# Side-chain substitutions in a minibinder against a Flammeovirga acyltransferase domain

The starting design is a helical, 65-residue minibinder: MTQEEKDAEFERLIATFHAAVKEDGGPEALEAFEKFMRENPGMPPDEKFLELIQLMVDMNFPENQ

Its target is an acyltransferase MbtK/IucB-like conserved domain-containing protein from Flammeovirga sp. SJP92: MVEFYYAPKDRVGQHYDAKIGDYGFHILAGPKEMVISQFTTHIFVYLLTFLFQQEEVERVVVEPDVNNEKIHVLNKRAGFIYDKKIEFEEKTAFLAFNNRSSFQKALDNIQLP

Predicted starting complex, target first:
Amino acid sequence: MVEFYYAPKDRVGQHYDAKIGDYGFHILAGPKEMVISQFTTHIFVYLLTFLFQQEEVERVVVEPDVNNEKIHVLNKRAGFIYDKKIEFEEKTAFLAFNNRSSFQKALDNIQLP
Amino acid sequence: MTQEEKDAEFERLIATFHAAVKEDGGPEALEAFEKFMRENPGMPPDEKFLELIQLMVDMNFPENQ
Repeated sequence: MVEFYYAPKDRVGQHYDAKIGDYGFHILAGPKEMVISQFTTHIFVYLLTFLFQQEEVERVVVEPDVNNEKIHVLNKRAGFIYDKKIEFEEKTAFLAFNNRSSFQKALDNIQLP
Repeated sequence: MTQEEKDAEFERLIATFHAAVKEDGGPEALEAFEKFMRENPGMPPDEKFLELIQLMVDMNFPENQ
């Protein structure tokens, strides 16, 4: 399941200079690992395409657990640029951002059917 | 952008997504996608695209049950 949130009102907004156009999402994945594939990459691309069709979304933020190595592969394929580590009570996370420019550049390197 | 233009763009995205599922999703994902499409002909295209994303995420990232 994907959960969307508004970053200035989320706990992540306490760890950086959150902007009015900042929206985030979580993919709620358990201990079983997702499969890194063309298809899971395409799903990620469609998720970001949906978000960037929303006019109020200027920047997408994610805060994946540093230990979730597979999600970092997908995030980087989709154009997320990693900024810094942030600390929550239950995890250490990377803070990463995407925008329409970075996402479009990423799309140029992805072969969709 | 007008609502008609937005709807048309989401219909094109759904078609592209359908092609990706046909090519790379496997038979279980394809059947689920097509069943959803058959069962929801009147759903607004933006909502339909989001629900199809959620369906494919649930089938391919299955763990937070």

Binder helices 1 and 3 lie against a target helix carrying Phe39, Ile43, Tyr46 and Phe50. Helix 3 also hydrogen-bonds to the target's N-terminal strand, and the binder's tail sets Phe61 among target Ile27, Met34 and Leu74.

All structures and binding effects here are computed predictions, not measurements. Each mutant is built on and compared with the reference, the best design so far.

## p.Glu23Val

All told, p.Glu23Val is predicted to bind no differently. Neither glutamate nor valine keeps steady contact with the target from this helix 1 position, which probably explains the indifference.

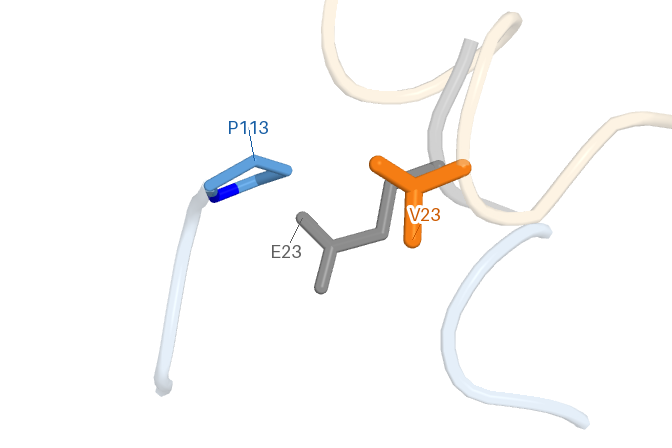
Binder p.Glu23Val near target Pro113, with the old side chain gray, the new one orange and target residues blue. The close-ups each come from a single predicted structure, whose polar contacts are dashed; the text goes by what most predictions agree on, which may be fewer bonds.

## p.Gln54Pro

For predicted binding, p.Gln54Pro is very harmful. The binder's Gln54 rests against target Val2 and hydrogen-bonds to its backbone, whereas the mutant cannot be placed with confidence. Proline cannot donate that bond and likely distorts helix 3 too.

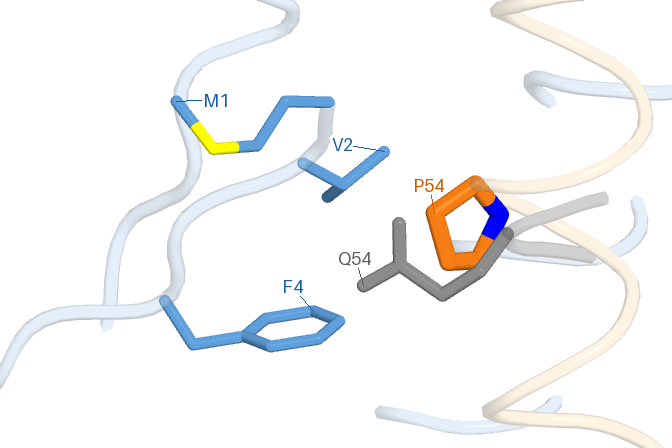
Binder p.Gln54Pro with target Met1, Val2 and Phe4.

## p.Glu23Asp

The affinity prediction for p.Glu23Asp comes back flat. The shorter acid only grazes target Pro113, hardly more than glutamate manages, so the reference stands.

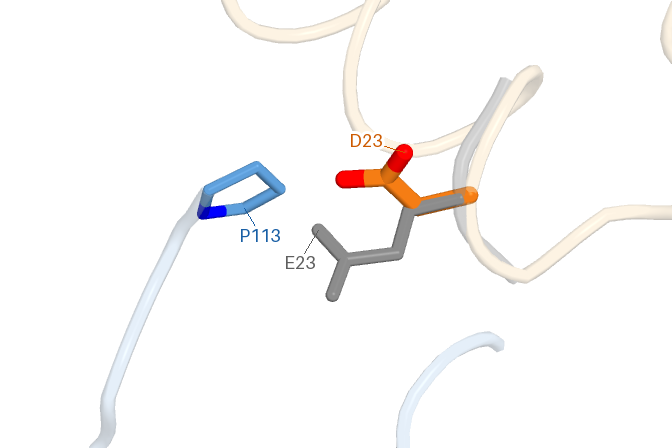
Binder p.Glu23Asp beside target Pro113.

## p.Ala20Trp and p.Asn64Thr

Under p.Ala20Trp and p.Asn64Thr, modelled binding is worse. Where alanine meets only target Pro113, tryptophan adds target Phe39 and His42, hydrogen-bonding to the latter. However, binder Thr16 leaves target Tyr46. In the tail, threonine touches target Gly30 but loses asparagine's bond to that backbone and its contact with target Leu28. Either crowding in helix 1 or a looser tail could be responsible.

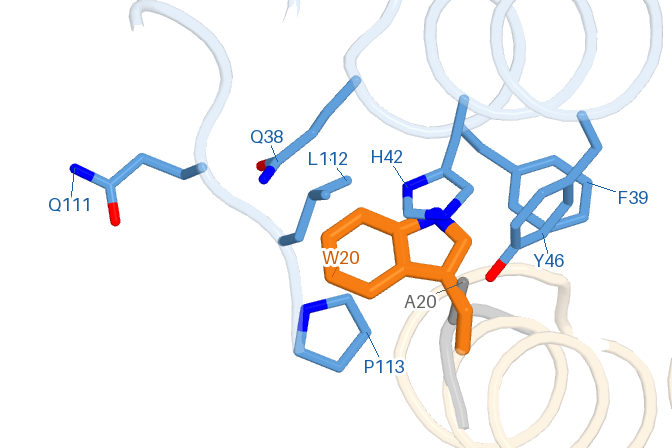
Binder p.Ala20Trp with target Phe39, His42, Tyr46 and Pro113.

## p.Met56Asp and p.Phe61Tyr

Next to the reference, p.Met56Asp with p.Phe61Tyr is predicted to bind far worse, and no reliable pose emerges. In the reference, Met56 covers target Phe39 and Ile43, while Phe61 nestles among target Ile27, Met34, Thr40, Ile43 and Leu74. Burying a charge or a hydroxyl in such greasy surroundings is probably costly, though their shares cannot be separated.

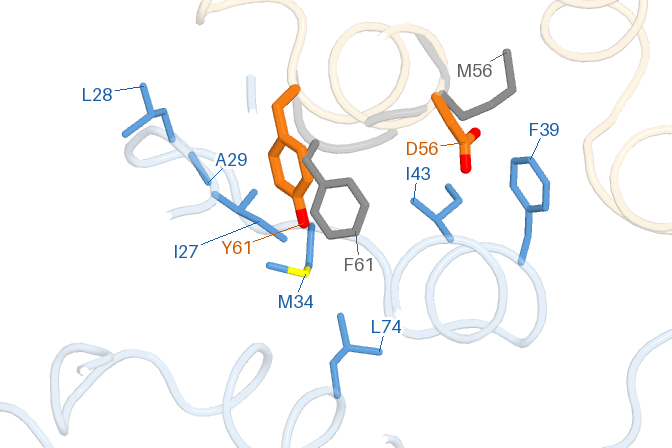
Binder p.Met56Asp and p.Phe61Tyr laid onto the earlier pose, with target Ile27, Met34, Phe39, Ile43 and Leu74.

## p.Thr16Gln

The computed outcome for p.Thr16Gln is positive for binding. Glutamine keeps threonine's contact with target Tyr46 and extends to target Leu112, while binder Pro62 settles against target Lys32. Longer reach may be the reason, and glutamine also suits a helix better than β-branched threonine. This mutant becomes the reference.

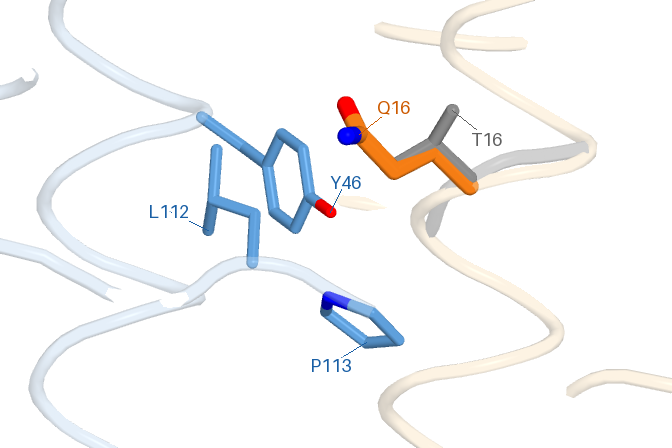
Binder p.Thr16Gln with target Tyr46, Leu112 and Pro113.

## p.Asp46Arg and p.Pro62Phe

Taken together, p.Asp46Arg and p.Pro62Phe give stronger predicted binding. On helix 3, aspartate merely brushes target Phe50, while arginine lies against it and hydrogen-bonds to target Gln54. In the tail, phenylalanine gives up proline's backbone bond to target Gly30, keeps target Lys32, and adds target Ile27, Ala29 and Met34.

Elsewhere, binder Lys6 gains a salt bridge to target Glu55, though binder Gln16 slips off target Leu112. Broader nonpolar coverage plausibly helps, but neither substitution is isolated. Both carry forward.

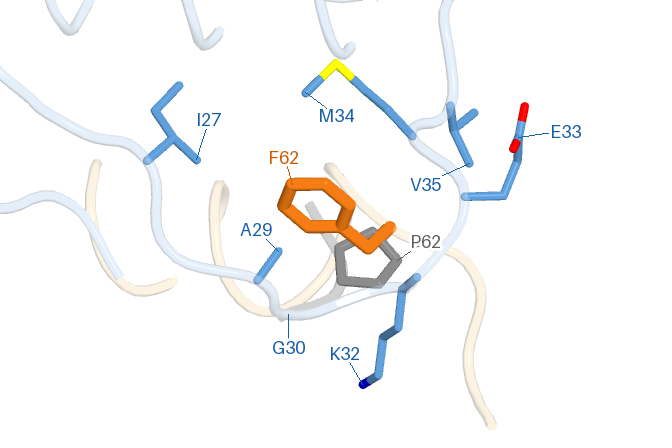
Binder p.Pro62Phe with target Ile27, Ala29, Lys32 and Met34.

## p.Ala20Thr and p.Asp24Glu

For modelled binding, p.Ala20Thr with p.Asp24Glu is beneficial. Threonine keeps alanine's contact with target Pro113, adds target Phe39, His42 and Tyr46, and hydrogen-bonds to that tyrosine. Glutamate preserves aspartate's bond to target Gln38 and contact with Phe39, and its extra methylene brings a bond to His42 within reach. Binder Gln16 also regains target Leu112.

Modestly larger polar side chains seem to suit this mixed aromatic and polar patch. The pair joins the reference and shares the credit.

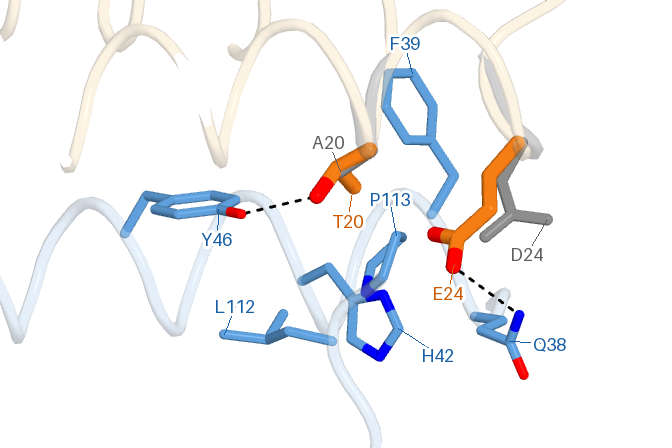
Binder p.Ala20Thr and p.Asp24Glu with target Gln38, Phe39, His42, Tyr46 and Pro113.

## p.Arg46Gln

The affinity prediction for p.Arg46Gln is essentially level. Glutamine retains the hydrogen bond to target Gln54 but leaves target Phe50, and the salt bridge from binder Lys6 disappears. Neither lost contact seems essential, nor does arginine's charge. The reference keeps Arg46.

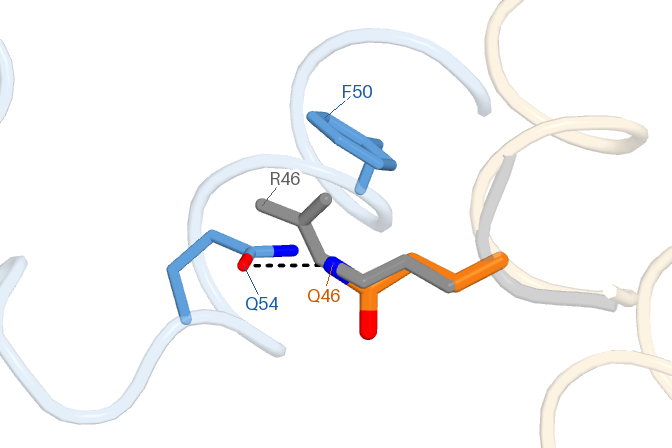
Binder p.Arg46Gln with target Phe50 and Gln54.

## p.Glu63Asp and p.Asn64Glu

Under p.Glu63Asp and p.Asn64Glu, predicted binding is unaffected. Asp63 loses glutamate's contact with target Val35 but keeps the backbone-to-backbone bond with target Glu33, which needs no particular side chain. Binder residue 64 only skims target Lys32 either way. Neither substitution is kept.

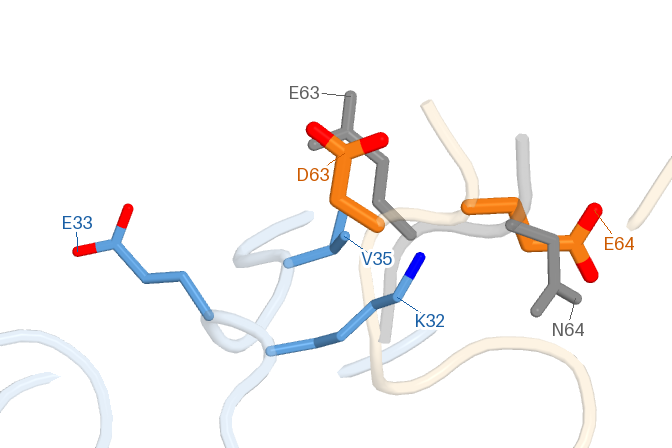
Binder p.Glu63Asp and p.Asn64Glu with target Lys32, Glu33 and Val35.

## p.Lys6Leu and p.Leu50Ile

Against the reference, p.Lys6Leu with p.Leu50Ile is expected to bind about equally well, and is not adopted. Leu6 forfeits the salt bridge to target Glu55, again suggesting that it matters little. Ile50 meets target Phe4 and Phe50 as leucine does, a conservative hydrophobic swap, although binder Ile53 loses touch with the latter ring.

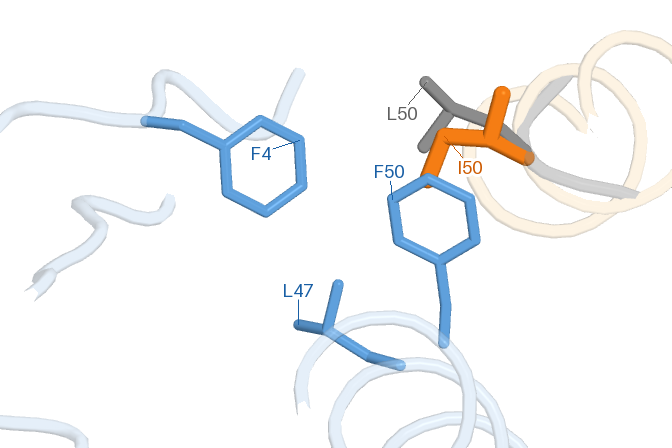
Binder p.Leu50Ile with target Phe4, Leu47 and Phe50.

## p.Val21Ile and p.Gly25Ile

The computed result for p.Val21Ile with p.Gly25Ile is strongly negative for binding. Ile25 presses on target Phe39, which glycine hardly reaches, but Ile21 nearly loses valine's contact with that ring. Binder Gln16, Thr20 and Glu24 lose packing against target Leu112, Phe39 and Gln38, respectively, despite gains along helix 3 and the tail. The added bulk may wedge helix 1 out of position, or its end may need glycine's flexibility.

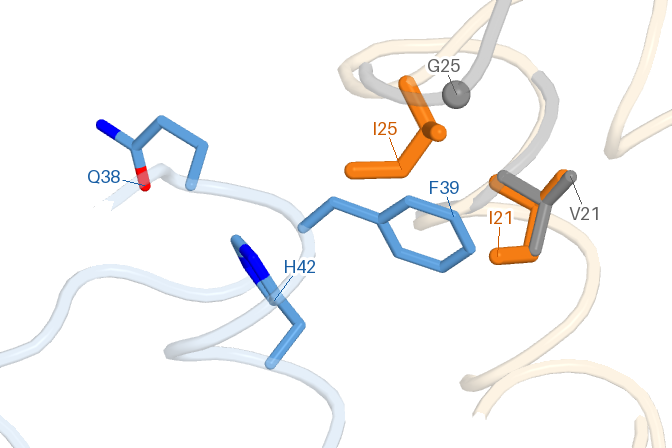
Binder p.Val21Ile and p.Gly25Ile with target Gln38, Phe39 and His42.

## p.Glu9Gln and p.Phe17Val

Overall, the mutant with p.Glu9Gln and p.Phe17Val is predicted to bind more weakly. Binder residue 9 just grazes target Gln53 in both forms. Val17 still touches target Tyr46, but the hydrogen bond involving the backbone goes, and binder Ile53 leaves target Phe50. Trading a large ring for a small, branched side chain is the likelier cause, though it is not tested alone.

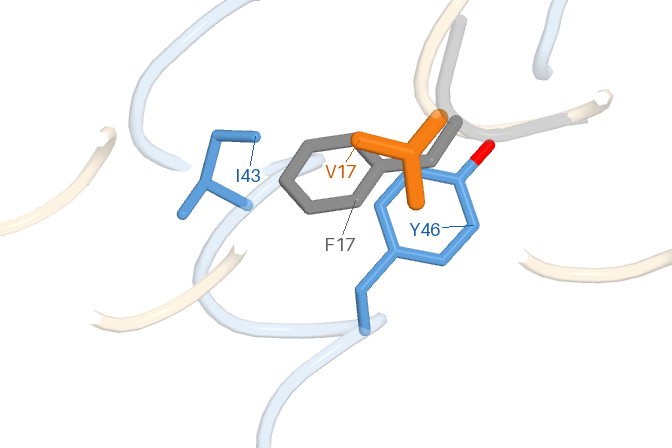
Binder p.Phe17Val with target Ile43 and Tyr46.

## p.Asp58Lys

As far as predicted binding goes, p.Asp58Lys is inconsequential. Aspartate hydrogen-bonds to the backbone of target Met1, while lysine finds no lasting partner. A bond at an exposed chain end may gain little over bonding to water. The reference keeps Asp58.

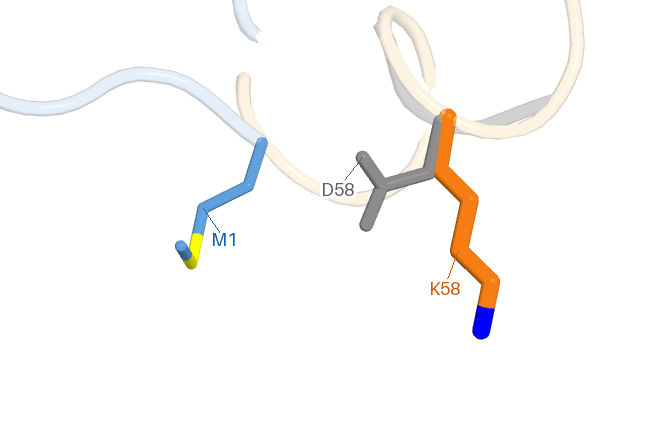
Binder p.Asp58Lys beside target Met1.

## p.Gln16Ile and p.Thr20Phe

With p.Gln16Ile and p.Thr20Phe, the affinity prediction drops sharply and the pose becomes uncertain. In the reference, both residues contact and hydrogen-bond with target Tyr46, with Gln16 also reaching target Leu112 and Thr20 fitting among target Phe39, His42 and Pro113. Both replacements are nonpolar. The result would fit limited room at binder position 20, as with tryptophan, but neither aromatic is tested alone.

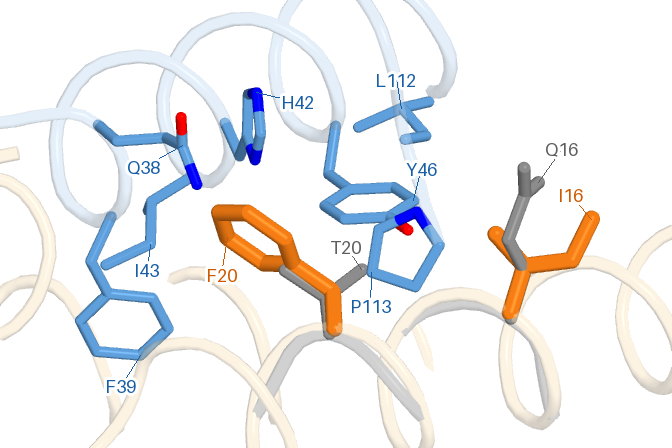
Binder p.Gln16Ile and p.Thr20Phe laid onto the earlier pose, with target Phe39, His42, Tyr46, Leu112 and Pro113.

## p.Phe10Leu and p.Arg46Gln

Under p.Phe10Leu and p.Arg46Gln, modelled binding is about the same. Leucine loses phenylalanine's contact with target Phe50 and only skims target Gln53. Gln46 again leaves that ring while keeping its bond to target Gln54. This edge of the interface appears forgiving, and the reference stays.

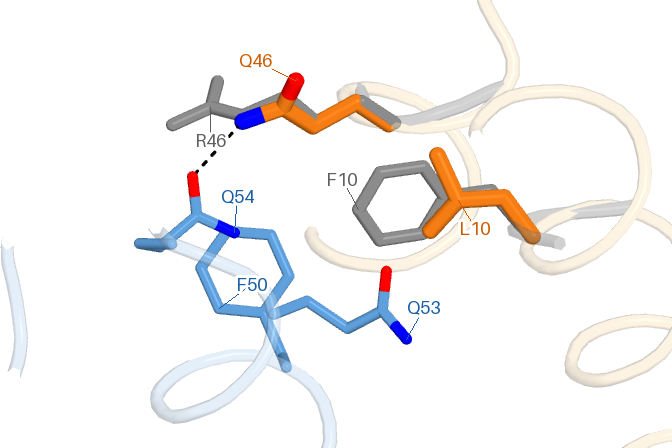
Binder p.Phe10Leu and p.Arg46Gln with target Phe50, Gln53 and Gln54.

## The best design and what the target wants

The best design carries p.Thr16Gln, p.Ala20Thr, p.Asp24Glu, p.Asp46Arg and p.Pro62Phe. It has a confidently modelled interface and is predicted to bind far better than the start: MTQEEKDAEFERLIAQFHATVKEEGGPEALEAFEKFMRENPGMPPREKFLELIQLMVDMNFFENQ

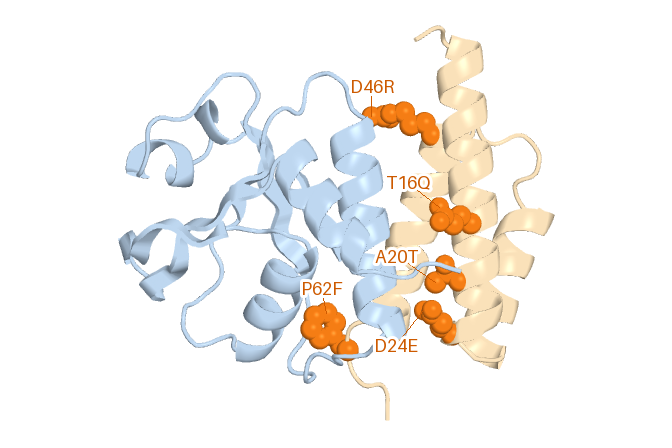
The final complex, with the target pale blue, the binder pale orange and side chains that differ from the start as orange spheres.

The predictions favor a hydrophobic center, with binder Phe17, Val21, Phe49, Ile53 and Met56 covering the target's Phe39-to-Phe50 helix, and leucine or isoleucine at binder position 50. In the tail, they favor Phe61 and Phe62 against the patch around target Ile27.

Along binder helix 1, they favor polar side chains with the right reach: Gln16 for target Tyr46 and Leu112, compact Thr20 for Tyr46, and Glu24 for target Gln38 and His42. Binder position 46 accepts arginine or glutamine, both bonding to target Gln54, while positions 6, 9, 10, 23, 58, 63 and 64 look less decisive.

The predictions disfavor proline at binder position 54. With the caveat of paired substitutions, they also disfavor polar groups at 56 and 61, a small residue at 17, aromatics at 20, and added bulk at 21 and 25.